Side-chain swaps in a minibinder against a Campylobacter DUF4299 domain protein

The target was a DUF4299 domain protein from Campylobacter: MSLTFSVKNKKKLLGGYAKALSEREISALVEGLFFFNSEQEEPSANELGADVMIAGVWQKSVRGFELNYEDGEYIVRVYTPSGVGDWQIALELLSKLSAQTGSKIECDNEKNYDSEQILKFDYETDIMWGLEALKDIKEKNQTLYISGVERDVAFDAVMVDEIFASASPAAKFDEMMRQVQYLDAYSAKEHLYQDKDGNEIFGTYTLSENLPTILPYAPSPSWQAQEALGDRKVSRWVLTLVVGVDEKDAHVLDECEYGAFMANLPKEKYHFIDAANVLVEPLSEDEMREILQKAKA

The starting binder was: GRVILISVSRSSRRSRSRDYRIFEEKKEEVLKILEENPGKSSEEIKKIIEELIERVISTGVRNDYQLELLELLLEMLPFYA

Folding the sequences together gives this model.
Amino acid sequence: MSLTFSVKNKKKLLGGYAKALSEREISALVEGLFFFNSEQEEPSANELGADVMIAGVWQKSVRGFELNYEDGEYIVRVYTPSGVGDWQIALELLSKLSAQTGSKIECDNEKNYDSEQILKFDYETDIMWGLEALKDIKEKNQTLYISGVERDVAFDAVMVDEIFASASPAAKFDEMMRQVQYLDAYSAKEHLYQDKDGNEIFGTYTLSENLPTILPYAPSPSWQAQEALGDRKVSRWVLTLVVGVDEKDAHVLDECEYGAFMANLPKEKYHFIDAANVLVEPLSEDEMREILQKAKA
Amino acid sequence: GRVILISVSRSSRRSRSRDYRIFEEKKEEVLKILEENPGKSSEEIKKIIEELIERVISTGVRNDYQLELLELLLEMLPFYA
Repeated sequence: MSLTFSVKNKKKLLGGYAKALSEREISALVEGLFFFNSEQEEPSANELGADVMIAGVWQKSVRGFELNYEDGEYIVRVYTPSGVGDWQIALELLSKLSAQTGSKIECDNEKNYDSEQILKFDYETDIMWGLEALKDIKEKNQTLYISGVERDVAFDAVMVDEIFASASPAAKFDEMMRQVQYLDAYSAKEHLYQDKDGNEIFGTYTLSENLPTILPYAPSPSWQAQEALGDRKVSRWVLTLVVGVDEKDAHVLDECEYGAFMANLPKEKYHFIDAANVLVEPLSEDEMREILQKAKA
Repeated sequence: GRVILISVSRSSRRSRSRDYRIFEEKKEEVLKILEENPGKSSEEIKKIIEELIERVISTGVRNDYQLELLELLLEMLPFYA
């Protein structure tokens, strides 16, 4: 779910459109504007193209907004729901693009806005519409992942109740998203494997030595993995422990049944960051061995 | 036992950058090597994985993309033992 805005570029006298602004020029229009989906430290000097950038401001944006350029138009897509900061930054950029091009801002709600009108866009109604859809989690007692600029956040019925009990549900949602995005930790990756000989499907996560790591406490297949699985089920989850990365001697220390490892992880070594995920403090090789010994006893 | 990778977690934001597409292209190249060697034994596939690990380590692990690739290779290795 989202709202999409477009701003036509300035037309040339002889036909066609003016040159698209570059990433560098775009980032200069809004203070602190940043592209989350780039590993380059500096914005590109090349014209903005069809490839979608995720734009926002560090520590203010929780989901960011999409930005690209196609067919003579700047295109901005804001997710439903987004955070208050996501909206404020997107509206500022749209205002600046409208002023720079002399074009009105078109929205897929079939309304148009000028550079001043867009700053008064009622984004709270859109956020609230998206938050209302989250009530389905509560009725089904399910966990739902909402994507953010750095990592996804798991929501459950308890978190939804807290949002709607708040004086400002939009601000509470923004807070919940933001407290996860800027953690200085590695987000562990889900992998699913099928054993050719046994028709068994198993899932894995990896935990590396001395690395603060975000992991699910009790893993289950992601929505994307569920698509690949069809009706098949994951029979077991494995945690792979890796040591030696900092010494350029990375290797597998051991493998452990996921639930057994987590059950023996000392409580002072982790905390929940959302409904399903924990931040595990850096573990030494010795600490890993101690947990493994207990988990395999 | 031999395994087939059937699902890989994606970073939702990073999947659309040019740099991330280069990383995804390299990951797909690795997966093709592992899938498109039907006549190879588990020992032969293990040697291919070990060579890829050595290549990643020798280049250096400088970012989360490289770490993610290294972890994928390392977690697969025991399954070809």

All structures and outcomes here were computed, and none was checked by experiment.

Trial 1. Under p.Leu5Tyr/p.Arg16Leu/p.Asn63Arg, the predicted interface became weaker. On the binder's strand, Tyr5 kept leucine's contact with target Tyr193 and added a hydrogen bond to target His191, but binder Ser7 lost its backbone bond to target Leu192. The larger ring may have disturbed strand pairing, although the loop swaps could also have contributed: Leu16 met target Val52, while Arg63 only grazed the target. The starting design was retained.

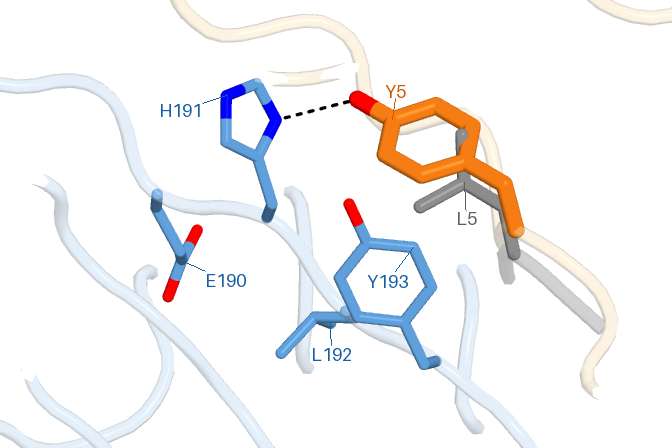
The p.Leu5Tyr swap, with the old side chain in gray, the new one in orange, and target residues including His191 and Tyr193 in blue. Here and below, any dashes link polar atoms that lie close in one sampled model; the text counts only contacts that most of the models share.

Trial 2. For the p.Arg18Gln/p.Pro78Tyr variant, binding was predicted to improve. Pro78, in the binder's third helix, had rested against target Glu255; tyrosine added a hydrogen bond to it and also reached target Val252. Gln18 made no lasting contact, so the tyrosine, offering both a nonpolar ring and a hydroxyl, was the likelier cause. Both swaps were carried forward.

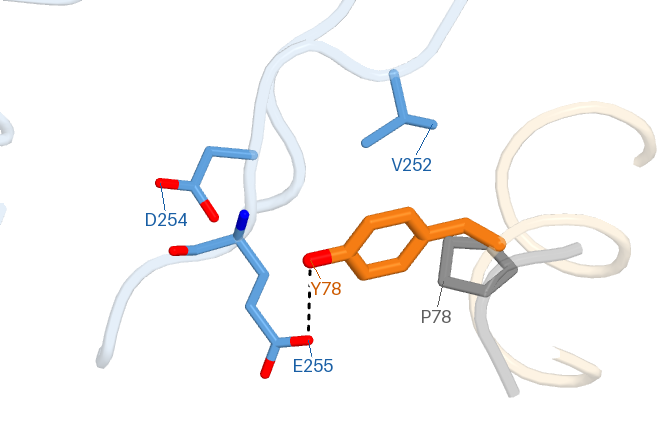
The p.Pro78Tyr swap beside target Val252, Asp254 and Glu255.

Trial 3. Placed in the best design so far, p.Glu68Asp/p.Leu74Val/p.Glu75Phe seemed highly unfavorable to predicted binding. Binder Glu75 had hydrogen-bonded to target His191, Tyr193, Thr204 and Thr240. Phenylalanine lay in the same area but could form none of those bonds, which probably explained much of the loss. On the same helix, Asp68 preserved the salt bridge to target Lys189, and Val74 traded target Val242 for Val252. None was kept.

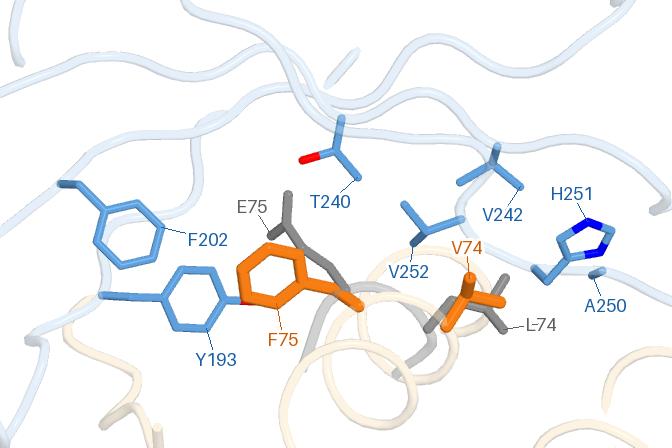
The p.Glu75Phe/p.Leu74Val swaps among target Tyr193, Phe202, Thr240, Val242 and Val252.

Trial 4. The p.Ser7Ile/p.Ser15His/p.Leu74Asp variant was dropped, with far worse predicted binding. It could not be placed reliably on the target, so its contacts were unknown. Binder Ser7 and Ser15 had made backbone bonds to target Leu192 and Asn37, and Leu74 had covered target Val242, Ala250 and His251. Putting a charge on that largely nonpolar patch was one plausible cause.

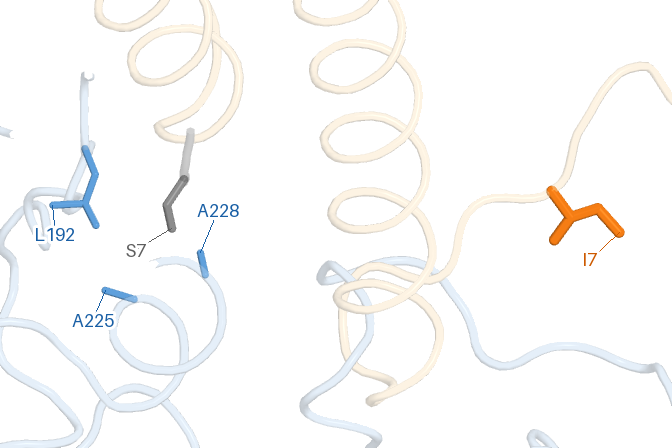
The p.Ser7Ile swap, laid onto the earlier design's pose, near target Leu192, Ala225 and Ala228.

Trial 5. Under p.Leu5Phe/p.Ile6His/p.Ile57Gly/p.Leu67Thr, the modelled interface became much weaker, and the set was discarded. Again no dependable pose emerged. Four aliphatic contacts had been altered at once: Leu5 with target Tyr193, Ile6 with target Leu192 and Ile201, Ile57 with target Lys248, and Leu67 with target Tyr186. Glycine might also have loosened the binder's second helix, but no single swap could be blamed.

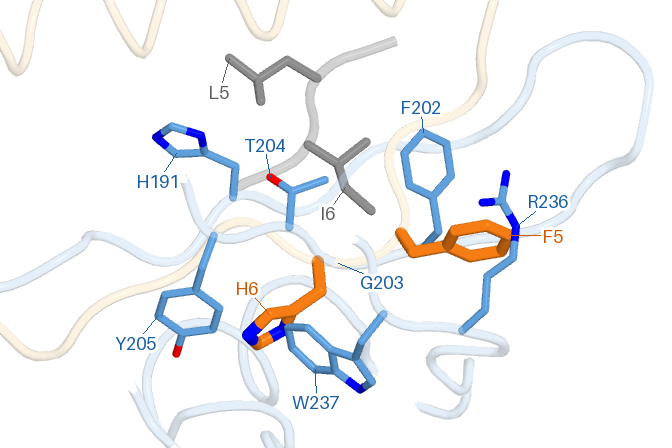
The p.Ile6His/p.Leu5Phe swaps, laid onto the earlier design's pose, with target His191, Phe202 and Thr204.

Trial 6. For the p.Val3Ile/p.Ser17Gly/p.Leu74Val/p.Tyr78Phe variant, predicted binding stayed about the same. Ile3 lost target Phe202, Gly17 gained a backbone bond to target Glu39, and Val74 still covered the nonpolar patch. Phe78 lay against target Val252 and Glu255 without tyrosine's hydrogen bond, suggesting that the ring mattered more than the hydroxyl, though opposing effects could have cancelled. The best design so far was unchanged.

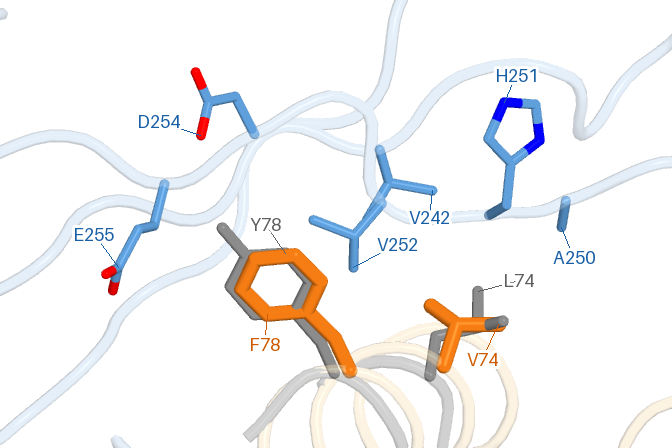
The p.Leu74Val/p.Tyr78Phe swaps beside target Val242, Ala250, Val252 and Glu255.

Trial 7. Added to the best design so far, p.Val3Pro/p.Ser7Tyr/p.Leu67Arg/p.Met76Leu appeared favorable to computed binding. Binder Ser7 had touched only target Leu192. Tyrosine kept the backbone bond there and spread across target Glu190, Gln224, Ala225 and Ala228, plausibly filling space between the target's strand and a nearby helix. Pro3 added target Lys196, Arg67 added target Leu211, and Leu76 stayed on target Tyr193. All four were carried forward.

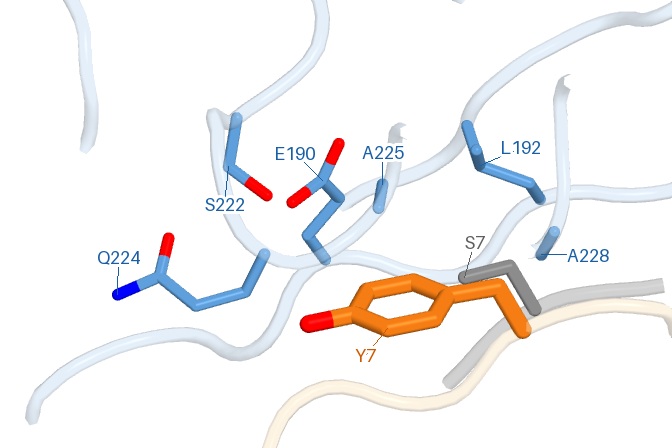
The p.Ser7Tyr swap among target Glu190, Leu192, Gln224, Ala225 and Ala228.

Trial 8. The p.Ser15Pro/p.Gly39Asp/p.Ser41Asp variant was a keeper, predicted to bind far better. Binder Ser15 had lacked a stable partner, whereas proline lay against target Glu41, and nearby binder Arg10 gained a hydrogen bond to the backbone of target Asn37. Proline restricts backbone motion and may have held this loop in a useful shape. Neither aspartate made a lasting contact, leaving their part unexplained. All three swaps were retained.

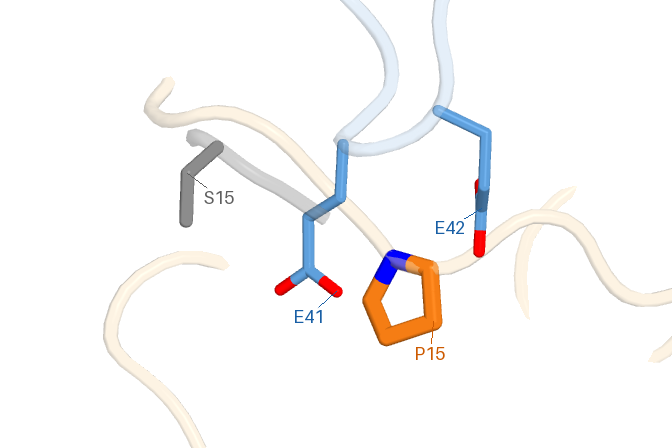
The p.Ser15Pro swap near target Glu41 and Glu42, with the old binder laid onto the new pose.

Trial 9. Under p.Leu5Glu/p.Arg10Thr/p.Arg67Phe/p.Leu76Thr, the predicted interface became much weaker. Glu5 left target Tyr193 for a salt bridge with target Arg232, Thr76 scarcely reached that tyrosine, and Thr10 let go of target Asn37. Although Phe67 added target Val245, the binder shifted, and its Ile4 and Ile6 lost their backbone bonds. Removing nonpolar cover from the tyrosine may have unseated the strand. The set was discarded.

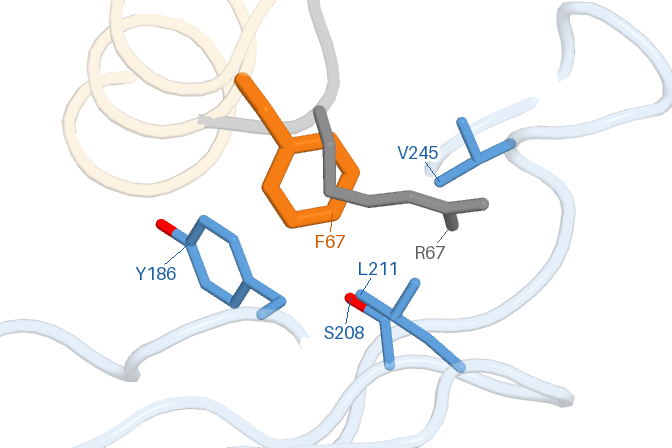
The p.Arg67Phe swap beside target Tyr186, Ser208, Leu211 and Val245.

Trial 10. For the p.Arg13Met/p.Ile57Thr/p.Glu68Thr/p.Leu70Phe variant, computed binding deteriorated sharply. Two salt bridges disappeared, from binder Arg13 to target Glu150 and from binder Glu68 to target Lys189. Met13 settled instead by target Ile54 and Val149, while Thr57 and Phe70 both moved to target Glu247. The new packing apparently could not replace the lost interactions, and nothing was kept.

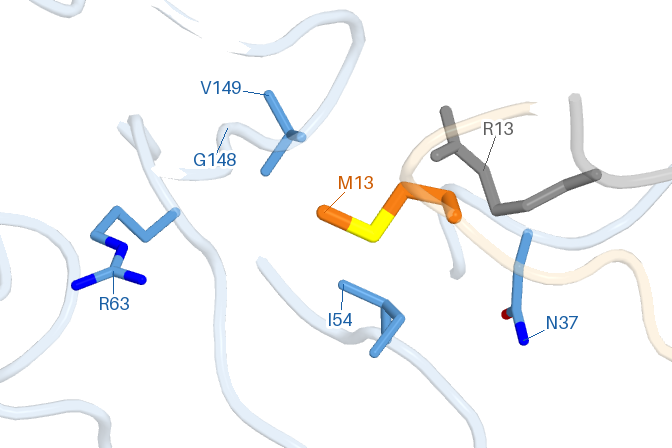
The p.Arg13Met swap near target Ile54, Gly148 and Val149, with the old binder laid onto the new pose.

Trial 11. In the best design so far, p.Leu5Met/p.Ile6Phe/p.Arg16Lys seemed unfavorable to predicted binding and was set aside. Met5 added target His191, and Phe6 added target Gln194, Ala228 and Leu229. Lys16, however, lost arginine's hydrogen bonds to target Gln40 and Glu42. Lysine preserves the charge but lacks arginine's broad hydrogen-bonding group, so a looser loop may have outweighed the extra strand packing.

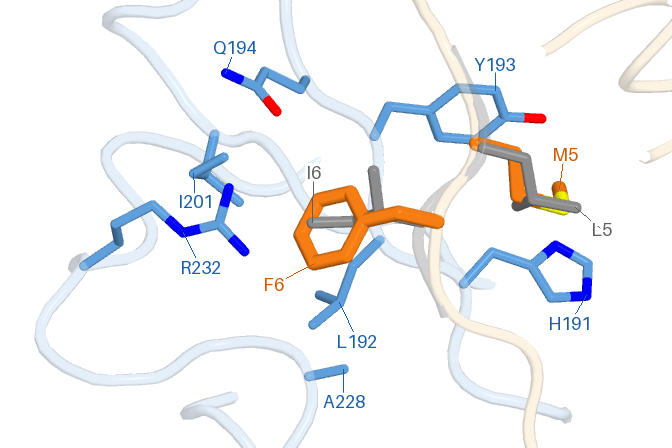
The p.Ile6Phe/p.Leu5Met swaps among target His191, Leu192, Tyr193 and Ile201.

Trial 12. The p.Ile4Val/p.Arg13His variant was dropped, being predicted to bind worse. Val4 preserved the backbone bond to target Gln194, which made the loop swap the stronger suspect. Arg13 had touched target Phe34, Gln40 and Glu41 and bonded to target Phe36 and Glu150. Histidine, shorter and mostly uncharged, only brushed that Phe36.

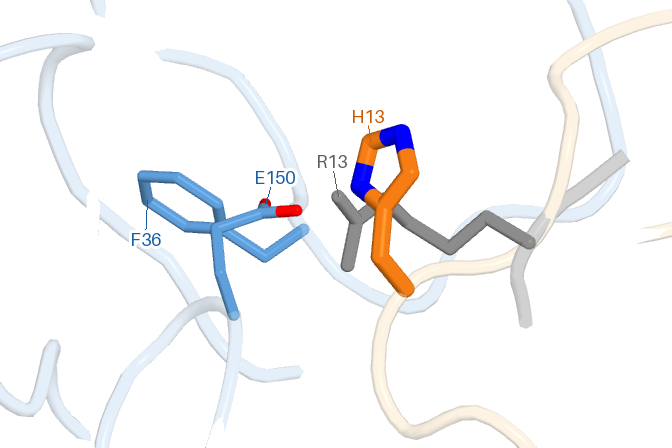
The p.Arg13His swap near target Phe36 and Glu150, with the old binder laid onto the new pose.

Trial 13. Under p.Pro3His/p.Val8Gln/p.Pro15Asn/p.Leu74Thr, the modelled interface became much weaker. His3 added target Asp195, but Gln8 largely lost valine's contact with target His191, Asn15 left target Glu41, and Thr74 no longer reached target Val242. Polar replacements had thinned the packing in strand, loop and helix together, so the cost may have been shared. None was adopted.

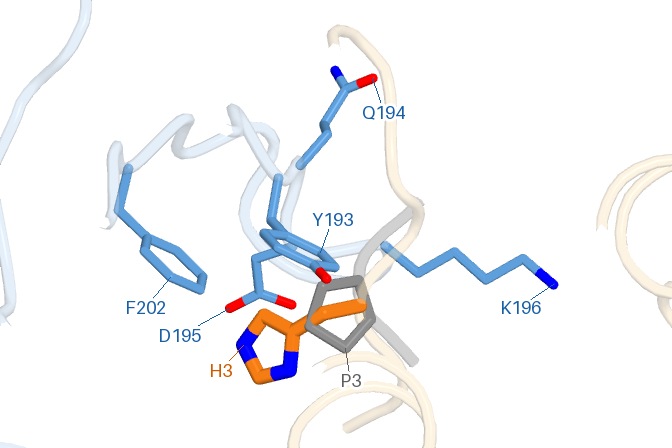
The p.Pro3His swap beside target Tyr193, Asp195 and Phe202.

Trial 14. For the p.Pro3Val/p.Tyr7Ser/p.Pro15Ser variant, predicted binding fell steeply. Each swap restored a starting residue. Val3 kept proline's partners, but Ser7 lost the target helix around Ala225, Ser15 lost target Glu41, and binder Arg10 released target Asn37. This supported the value of Tyr7 and Pro15 without separating their effects, and the reversions were rejected.

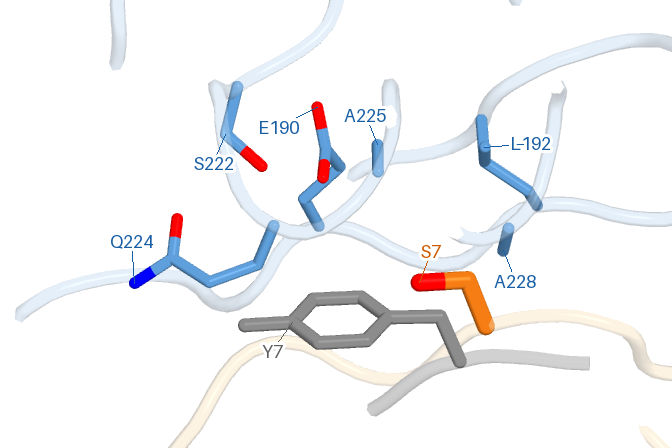
The p.Tyr7Ser swap among target Leu192, Gln224, Ala225 and Ala228.

Trial 15. Placed in the best design so far, p.Ser9Arg/p.Arg10Asn/p.Arg13Leu/p.Ile57Gln appeared very unfavorable to computed binding. Arg9 gained a salt bridge to target Asp152, and Gln57 bonded to the backbone of target Asp249 and Ala250. Yet Asn10 and Leu13 lost nearly all the arginines' contacts, and binder Arg14 lost its backbone bonds to target Glu39 and Glu41. Detachment of this stretch probably outweighed the gains, and the set was discarded.

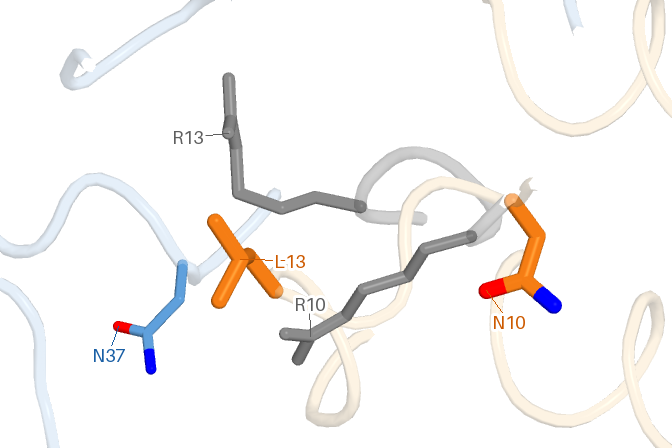
The p.Arg13Leu/p.Arg10Asn swaps near target Asn37, with the old binder laid onto the new pose.

Trial 16. The p.Ile6Phe/p.Asp64Asn variant was dropped, with far worse predicted binding. Phe6 again touched more of the target than isoleucine had, and Asn64 stayed on target Tyr186, so local contacts did not explain the result. Farther away, binder Arg10 lost target Asn37. Both variants containing Phe6 fared poorly, hinting that bulk there was unhelpful, though it was never tested alone.

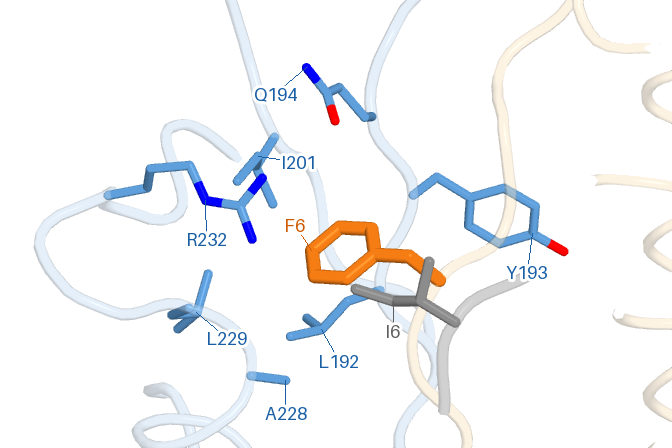
The p.Ile6Phe swap among target Leu192, Gln194, Ile201, Ala228 and Leu229.

The best design overall came from trial 8 and combined the swaps of trials 2, 7 and 8. It had a confidently modelled interface and was predicted to bind far better than the start.

Its sequence was: GRPILIYVSRSSRRPRSQDYRIFEEKKEEVLKILEENPDKDSEEIKKIIEELIERVISTGVRNDYQRELLELLLELLYFYA

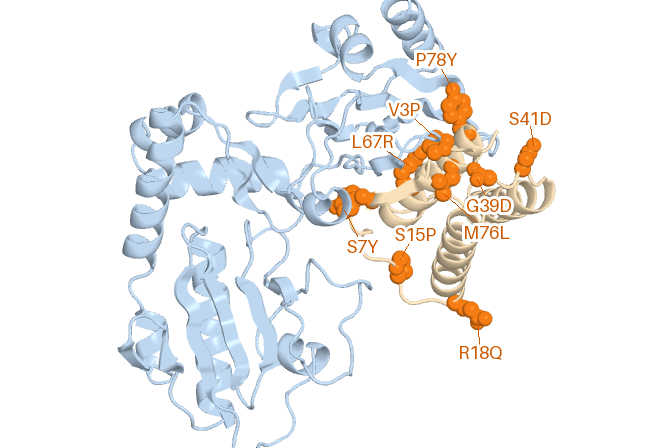
The final complex, with the target in pale blue, the binder in pale orange, and side chains that differ from the start as orange spheres.

The predictions favored a binder that held this target in three places. The first was a strand paired through its backbone with target Glu190, Leu192 and Gln194. It did best with moderately sized aliphatic side chains at binder Leu5, Ile6 and Val8, and with Tyr7 reaching the target helix around Ala225. Variants with bulkier or polar residues at the aliphatic positions all fared worse.

The second was a loop lying along target Phe34 to Glu42. Here the predictions favored binder Pro15 and long hydrogen-bond donors at Arg10, Arg13 and Arg16, with Arg13 also pairing with target Glu150.

The third was a helix that matched polar and nonpolar patches: binder Glu68 at target Lys189, binder Glu71 at target Tyr186 and Ser208, and binder Glu75 among target His191, Tyr193, Thr204 and Thr240. Beside these acids, the helix was best served by nonpolar residues at positions 74 and 76 and an aromatic ring at 78.

Because the swaps came in groups, these preferences remained inferences. Taken together, the predictions argued against placing polar groups on nonpolar patches, removing the loop arginines or the acid at binder position 75, and gaining new contacts at the expense of existing backbone bonds.